An arginine on a strand of peptidyl-prolyl cis-trans isomerase A, from Escherichia coli O157:H7, marks the site considered here, which also takes in a hydrophobic pocket and several loops. The binder is a nanobody of 122 residues. All structures and outcomes described are model predictions, and none is an experimental result.

Target sequence: AKGDPHVLLTTSAGNIELELDKQKAPVSVQNFVDYVNSGFYNNTTFHRVIPGFMIQGGGFTEQMQQKKPNPPIKNEADNGLRNTRGTIAMARTADKDSATSQFFINVADNAFLDHGQRDFGYAVFGKVVKGMDVADKISQVPTHDVGPYQNVPSKPVVILSAKVLP

Starting nanobody: EVQLVESGGGLVQPGGSLRLSCAASGFTLSKFTMSWVRQAPGKGLEWIGRIKTDGSTSYNPSLKSLVTISRDNSKNTLYLQMNSLRAEDTATYYCARSSDIPISGDFDFDIWGQGTTVTVSS

This is the structural model for those sequences.
């Protein structure tokens, strides 16, 4: 909608453009935009990718070192947005109010992540408007294990930059 | 309620052996990748290894000569066999379940046990 921010993710696998739902997920959107504007996402990876499910990133370098995020935010999963294919949502711990920098893009409809299905759910805060084919491609790359981490792209998929578009 | 409960910790002499158990309830253990993790006093978490749904195992290279992970599906129980224990193996040992959700905590584990303490001391 008008006034909703657009963010361009320039990745080593191609570009993904997001439209963020400022009205329904104002806290999550502001949190994400703050990370974008501070350069936090630059040279982080999509470190966990699962075909038929989602691609997850925004927390680790390509050496699998976790970057220190800002404090956590409250969970907006009760905002009426569903985890459908093409949406972007906040990753979190088992604590519902623990999301920080990590996010995921749904490459399928993932209704079990919605508010009230299994737990409080995962806060959708936007959608892919360009580059869903790139997200699909990322989900299908070969993966390997890195210590405790599974589903790590064998060749890193790097977020080279993230920018709010004018 | 989904739960993991570790047991079998205690005091053991250097060079000794110990088998830890992790009883799972509320889910079928063999349908998930399961891990053991430890935390020595004043230290961070150290991943020990995992057993995948197909029964294959992988270990932290620094620990692989000391440990064996197994499971008994009929008892819904995960095991950690530890041999040739050293003072530096003193820690709280946790079992943990790999997440099927977009988790962002320490490692990709959504369910943790309470831990069982192993003390290796002469």
């Amino acid at each position: 909608a008008k006034g909703d921010p657009h963010v361009l993710l320039t990745t080593s696998a191609g570009n993904i453009e997001l439209e963020l739902d400022k009205q329904k997920a104002p806290v999550s959107v502001q949190n994400f935009v703050d990370y974008v504007n501070s350069g936090f996402y630059n040279n982080t990876t999509f470190h966990r990718v699962i075909p038929g499910f989602m691609i997850q990133g925004g927390g680790f370098t390509e050496q699998m070192q976790q970057k220190k995020p800002n404090p956590p935010i409250k969970n907006e999963a009760d905002n009426g947005l569903r985890n459908t294919r093409g949406t972007i949502a906040m990753a979190r711990t088992a604590d519902k109010d623990s999301a920080t920098s990590q996010f995921f893009i749904n490459v399928a409809d993932n209704a079990f992540l919605d508010h009230g299905q299994r737990d409080f759910g995962y806060a959708v805060f936007g959608k892919v408007v360009k580059g869903m084919d790139v997200a699909d491609k990322i989900s299908q790359v070969p993966t390997h294990d890195v210590g405790p981490y599974q589903n790590v792209p064998s060749k890193p998929v790097v977020i080279l930059s993230a920018k709010v578009l004018p | 309620e989904v739960q993991l409960v570790e047991s079998g910790g205690g005091l053991v002499q250097p060079g000794g052996s110990l088998r830890l158990s992790c009883a799972a309830s509320g889910f079928t253990l063999s349908k998930f990748t399961m891990s053991w993790v430890r935390q020595a006093p004043g230290k961070g978490l150290e991943w020990i290894g995992r057993i995948k749904t197909d029964g294959s195992t992988s270990y932290n290279p620094s620990l692989k000569s000391l440990v064996t992970i197994s499971r008994d599906n009929s008892k819904n129980t995960l095991y950690l066999q530890m041999n040739s224990l050293r003072a530096e193996d003193t820690a709280t040992y946790y079992c943990a379940r790999s997440s099927d959700i977009p988790i962002s905590g320490d490692f990709d584990f959504d369910i943790w046990g309470q831990g069982t303490t192993v003390t290796v001391s002469s």

Numbering runs sequentially along each chain and follows no antibody scheme. The binder's CDR3 places Pro102 in the pocket and pairs Asp100 and Asp108 with target Arg118 and Arg48, respectively. Residues from all three CDRs, together with framework Trp47, meet the target loop from Asp145 to Gln150. Each variant is made from, and compared with, the best design so far, called the parent sequence.

Ser104 to Thr in CDR3 is expected to leave affinity for the target intact. Both residues rest against target Ala91, Arg92 and Gln102 and share a main-chain hydrogen bond with Arg92. The hydroxyl simply moves its bond from the backbone of target Arg92 to that of Thr93. The edit is not retained.

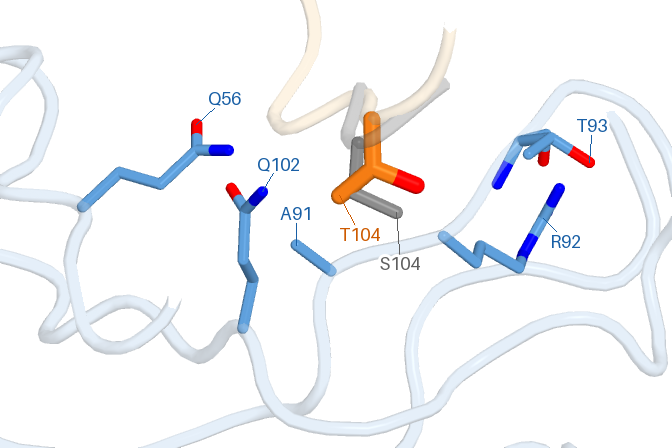
Ser104 to Thr, with the old side chain in gray, the new in orange, and target Gln56, Ala91, Arg92, Thr93 and Gln102 in blue. Each close-up shows one of several predicted models, with close polar atoms joined by dashes; the text follows the consensus of the predictions, so the two can differ.

Applied to this binder, Ser98 to His in CDR3 is predicted to be neutral for binding. Histidine keeps the hydrogen bond to target Gln150 and adds packing there, while binder Ile101 and Pro102 lose some of their contacts. These changes may offset each other, and serine stays.

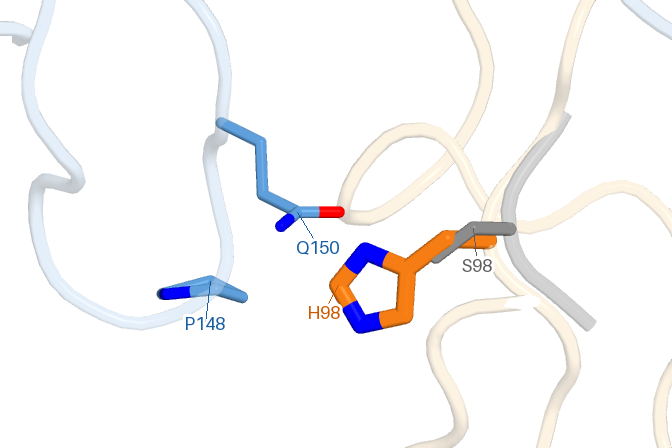
Ser98 to His, beside target Pro148 and Gln150.

Ile101 to Phe in CDR3 likely gives a slightly better binder than the parent sequence. Isoleucine lies against target Leu113 and Tyr122, whereas phenylalanine reaches the helical residues Phe112 and Leu113, along with Arg118. The backbone hydrogen bond to target Arg48 persists. The ring may fit this surface a little better than the branched chain, and the edit is carried forward.

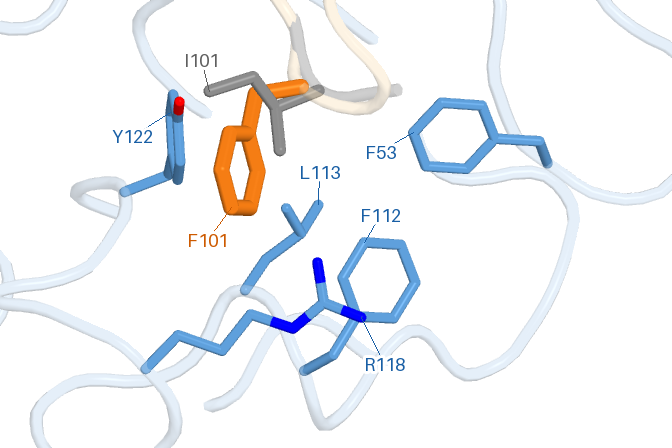
Ile101 to Phe, among target Phe53, Phe112, Leu113, Arg118 and Tyr122.

With Ser98 to Gln, Asp106 to Gln and Asp108 to Tyr in CDR3, the binder is predicted to match the parent sequence. Gln98 hydrogen-bonds to target Gln150, which serine only grazes in this parent, and Gln106 brushes target Tyr149 where aspartate has no steady partner. Tyr108 exchanges the salt bridge with target Arg48 for packing against His47, Arg48 and Tyr149. The new contacts bring no net advantage, and none of the edits is kept.

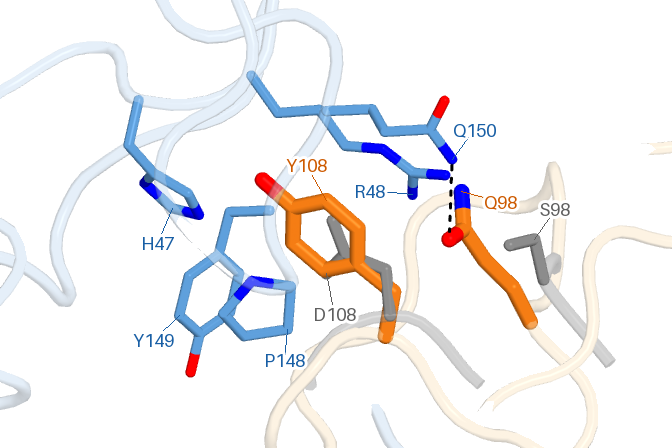
Asp108 to Tyr and Ser98 to Gln, with target His47, Arg48, Pro148, Tyr149 and Gln150.

Phe107 to Trp in CDR3 is expected to lower affinity sharply. Either ring lies against target Pro148 and Tyr149, but with tryptophan the backbones of binder Ser99 and Phe101 lose their hydrogen bonds to target Arg48, which bonds to binder Pro102 instead. The larger ring plausibly disturbs the seating of CDR3, and the edit is discarded.

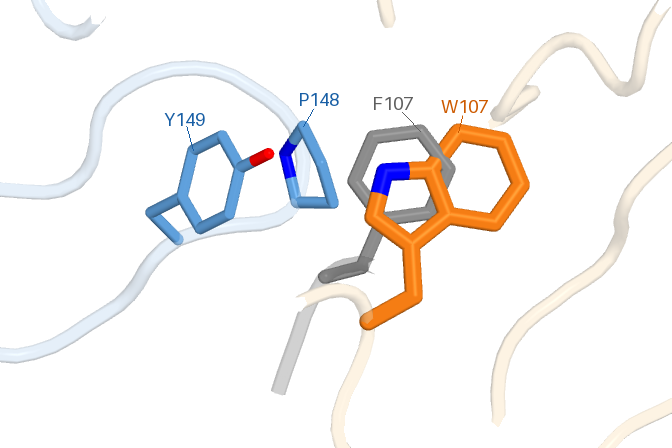
Phe107 to Trp, next to target Pro148 and Tyr149.

In CDR2, Arg50 to Asn is predicted to be neutral for binding. Arginine forms a salt bridge with target Asp145, bonds to the Gly147 backbone and leans on Gln150, while asparagine scarcely reaches Gly147. Binder Lys52 also loses its bridge to Asp145. New hydrogen bonds from binder Thr33 and Asp106 to the same target loop may compensate. The parent sequence keeps arginine.

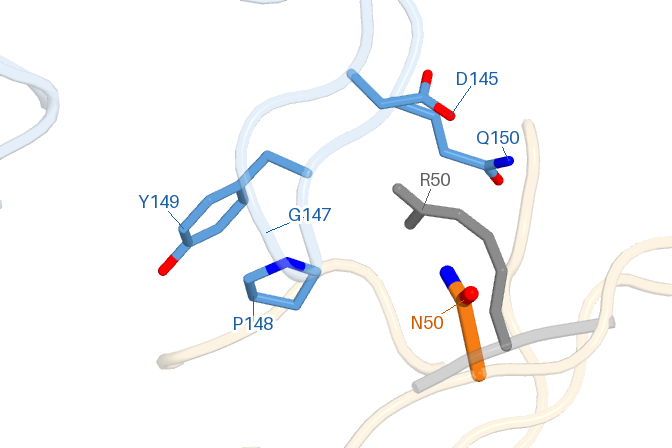
Arg50 to Asn, facing target Asp145, Gly147, Pro148, Tyr149 and Gln150.

Pro102 to Trp in CDR3 likely makes a poorer binder than the parent sequence. Proline nestles among target Phe53, Ala91, Phe104, Leu113 and Tyr122 and bonds through its backbone to Arg92. Tryptophan instead lies against target Ala94 and Arg118 in a shifted pose. Its backbone bonds to target Arg48, but those of binder Ser99 and Phe101 no longer do. The pocket seems too small for an indole, and proline remains.

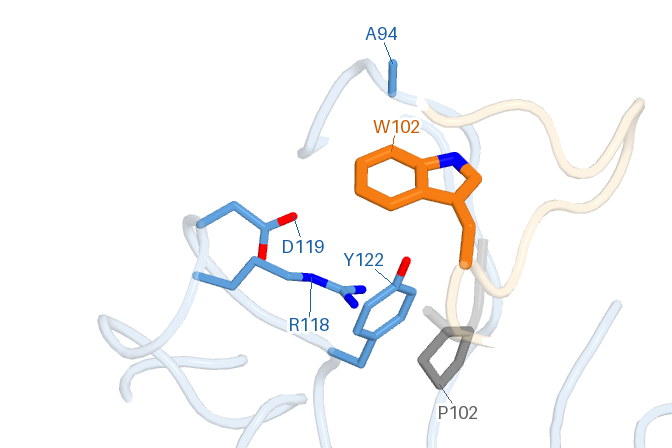
Pro102 to Trp, with the old binder laid onto the new pose, near target Ala94, Arg118, Asp119 and Tyr122.

With Phe101 to Gly, Phe107 to Tyr and Asp108 to Gln in CDR3, the binder is predicted to outbind the parent sequence by a wide margin. Glycine gives up the ring's packing but keeps the backbone bond to target Arg48. Tyr107 still covers target Pro148 and Tyr149, and Gln108 trades the Arg48 salt bridge for contact with Tyr149. Binder Arg50 gains a bond to the target Pro148 backbone, while binder Pro102 loses several contacts. These changes do not readily explain so large a gain, and no single edit can be credited. All three enter the parent sequence.

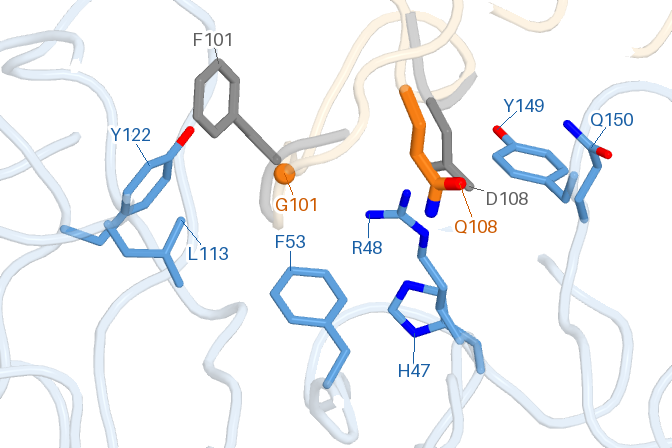
Phe101 to Gly and Asp108 to Gln, with target Arg48, Phe53, Leu113, Tyr122 and Tyr149.

Together, Thr53 to Glu in CDR2 and Asp100 to Pro and Tyr107 to Phe in CDR3 are expected to lower affinity greatly. Binder position 53 makes no lasting contact with either side chain. Pro100 forfeits the salt bridge to target Arg118 and only skims Arg48 and Phe53, whereas Phe107 keeps its packing and adds a backbone bond to target Tyr149. The lost bridge may contribute, although this variant does not isolate it. The set is dropped.

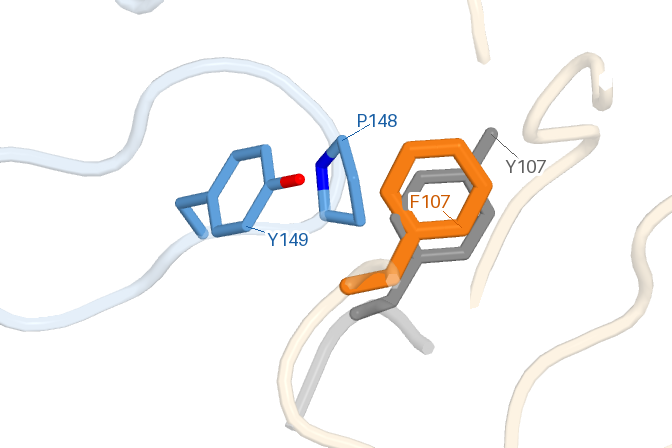
Tyr107 to Phe, one edit of this set, beside target Pro148 and Tyr149.

Applied alone, Tyr107 to Gly is predicted to be neutral for binding. The ring's packing on target Pro148 and Tyr149 disappears, but the glycine backbone bonds to Tyr149, binder Phe109 settles against Pro148, and binder Gln108 bonds to the target Gln150 backbone. Neighbours thus seem able to cover for a missing ring, though an oversized one is poorly tolerated. Tyrosine stays.

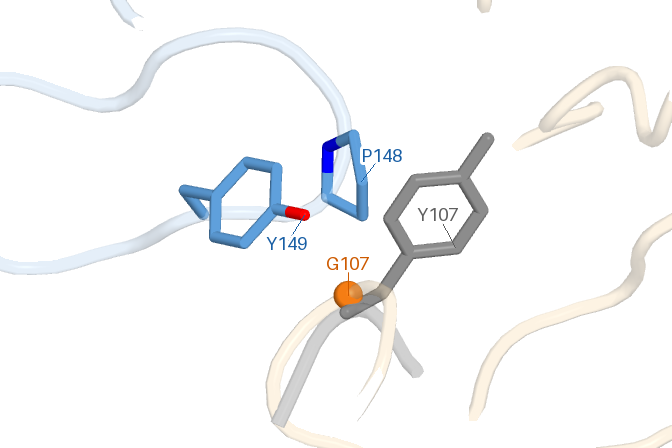
Tyr107 to Gly, with target Pro148 and Tyr149.

Tyr107 to Phe by itself likely leaves the binder on par with the parent sequence, which is unchanged. Both rings contact target Pro148 and Tyr149, so the hydroxyl appears dispensable. This suggests that the large gain and large loss in the combinations above stem mainly from edits at other positions.

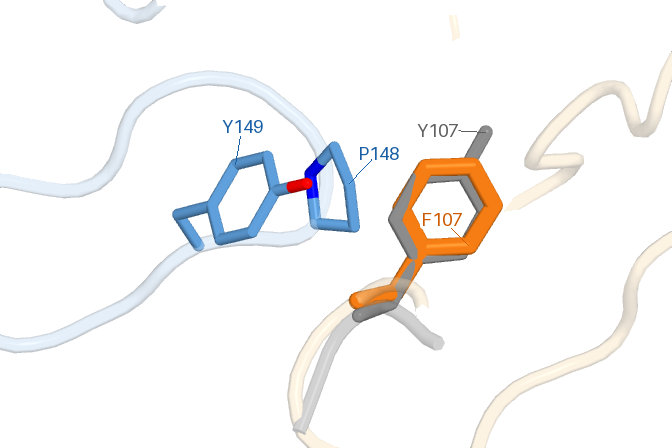
Tyr107 to Phe as a single edit, against target Pro148 and Tyr149.

With Ile103 to Asp in CDR3, the binder is predicted to outbind the parent sequence slightly. Aspartate loses isoleucine's contact with target Thr93 but preserves the backbone bond to Gln56, and binder Pro102 regains its main-chain bond with target Arg92. A small polar residue may let the loop sit more favorably, although no new salt bridge appears. The edit is carried forward.

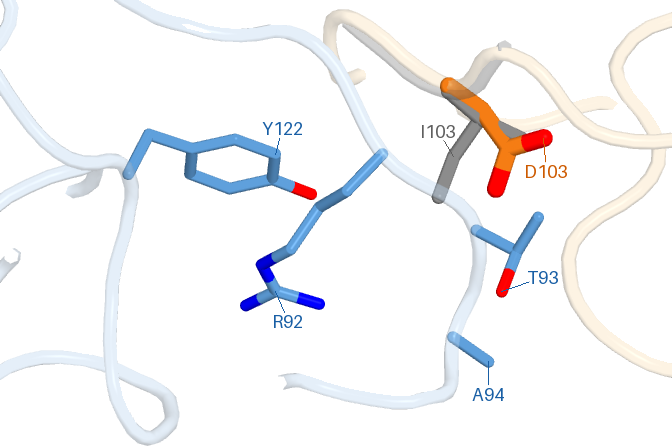
Ile103 to Asp, near target Arg92, Thr93, Ala94 and Tyr122.

The combination of Asp100 to Pro, Tyr107 to Phe and Gln108 to Asp is expected to lower affinity. Proline again removes the bridge to target Arg118, and binder Pro102 loses its bond to target Arg92. Phe107 packs as tyrosine does. Asp108, like glutamine, touches target Tyr149, without recovering its earlier bridge to Arg48. The cost probably lies at position 100, position 108 or both, and the variant is set aside.

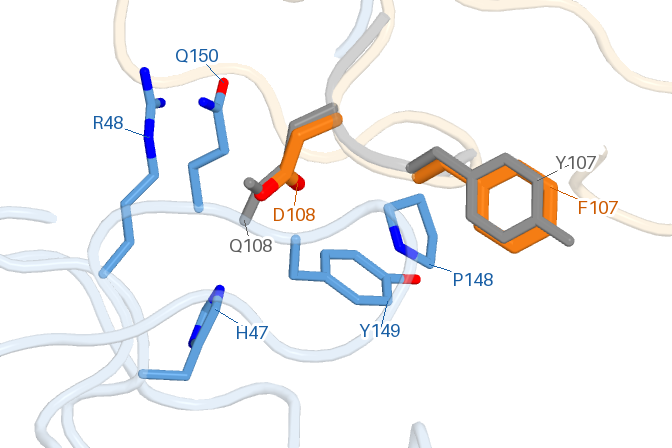
Gln108 to Asp and Tyr107 to Phe, with target His47, Arg48, Pro148, Tyr149 and Gln150.

Applied together, Asp100 to Pro, Asp103 to Thr and Tyr107 to Phe are predicted to be neutral for binding. The bridge to target Arg118 is again absent, and packing at position 107 is unchanged. Thr103 keeps the backbone bond to target Gln56 and adds a bond to the Arg92 backbone, while binder Ser104 and Gln108 gain bonds to the backbones of target Thr93 and Gln150. Either these offset the proline, or it costs less than the other combinations suggest. The parent sequence stands.

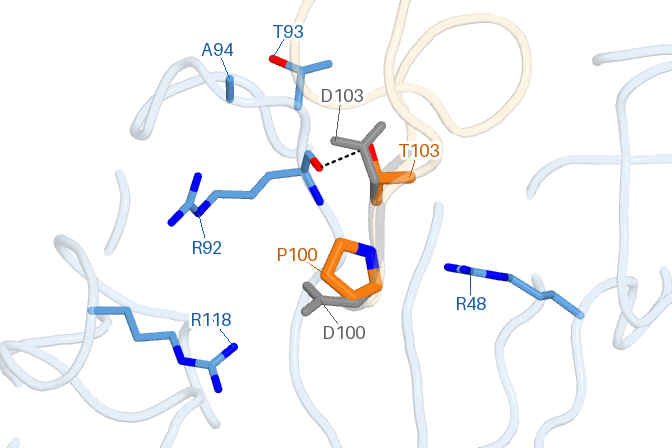
Asp103 to Thr and Asp100 to Pro, with target Arg48, Arg92, Thr93, Ala94 and Arg118.

The best design overall differs from the start by Ile101 to Gly, Ile103 to Asp, Phe107 to Tyr and Asp108 to Gln. It is predicted to bind far better than the starting nanobody, and its interface is modelled with confidence.

Final sequence: EVQLVESGGGLVQPGGSLRLSCAASGFTLSKFTMSWVRQAPGKGLEWIGRIKTDGSTSYNPSLKSLVTISRDNSKNTLYLQMNSLRAEDTATYYCARSSDGPDSGDYQFDIWGQGTTVTVSS

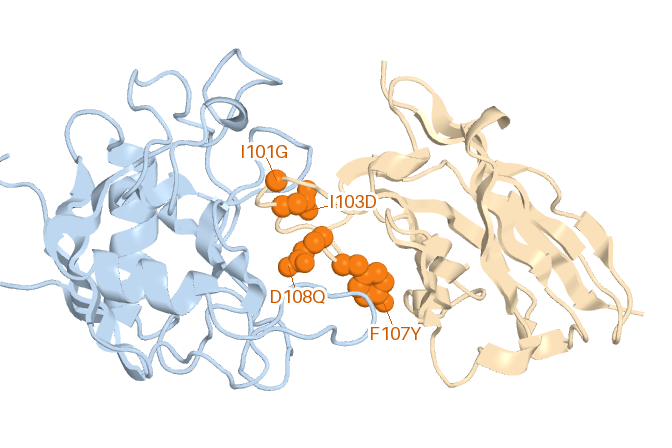
The whole final complex, with the target in pale blue, the binder in pale orange and side chains that differ from the start as orange spheres.

For this target, the predictions favor a CDR3 that seats a compact Pro102 against target Phe104, Leu113 and Tyr122 while its backbone bonds to Arg48, Gln56 and Arg92. Around that anchor, they favor Gly101 and Gln108 in combination, a small polar residue such as aspartate at 103, serine or threonine at 104, and tyrosine or phenylalanine at 107, where glycine is also tolerated. Asp100 opposite target Arg118 is the safer choice, since proline there accompanies two poorer variants and one neutral one, whereas the CDR2 salt bridges to target Asp145 appear replaceable. The clearest thing to avoid is tryptophan at binder position 102 or 107, where added bulk is predicted to rearrange the backbone bonds to target Arg48 and weaken binding.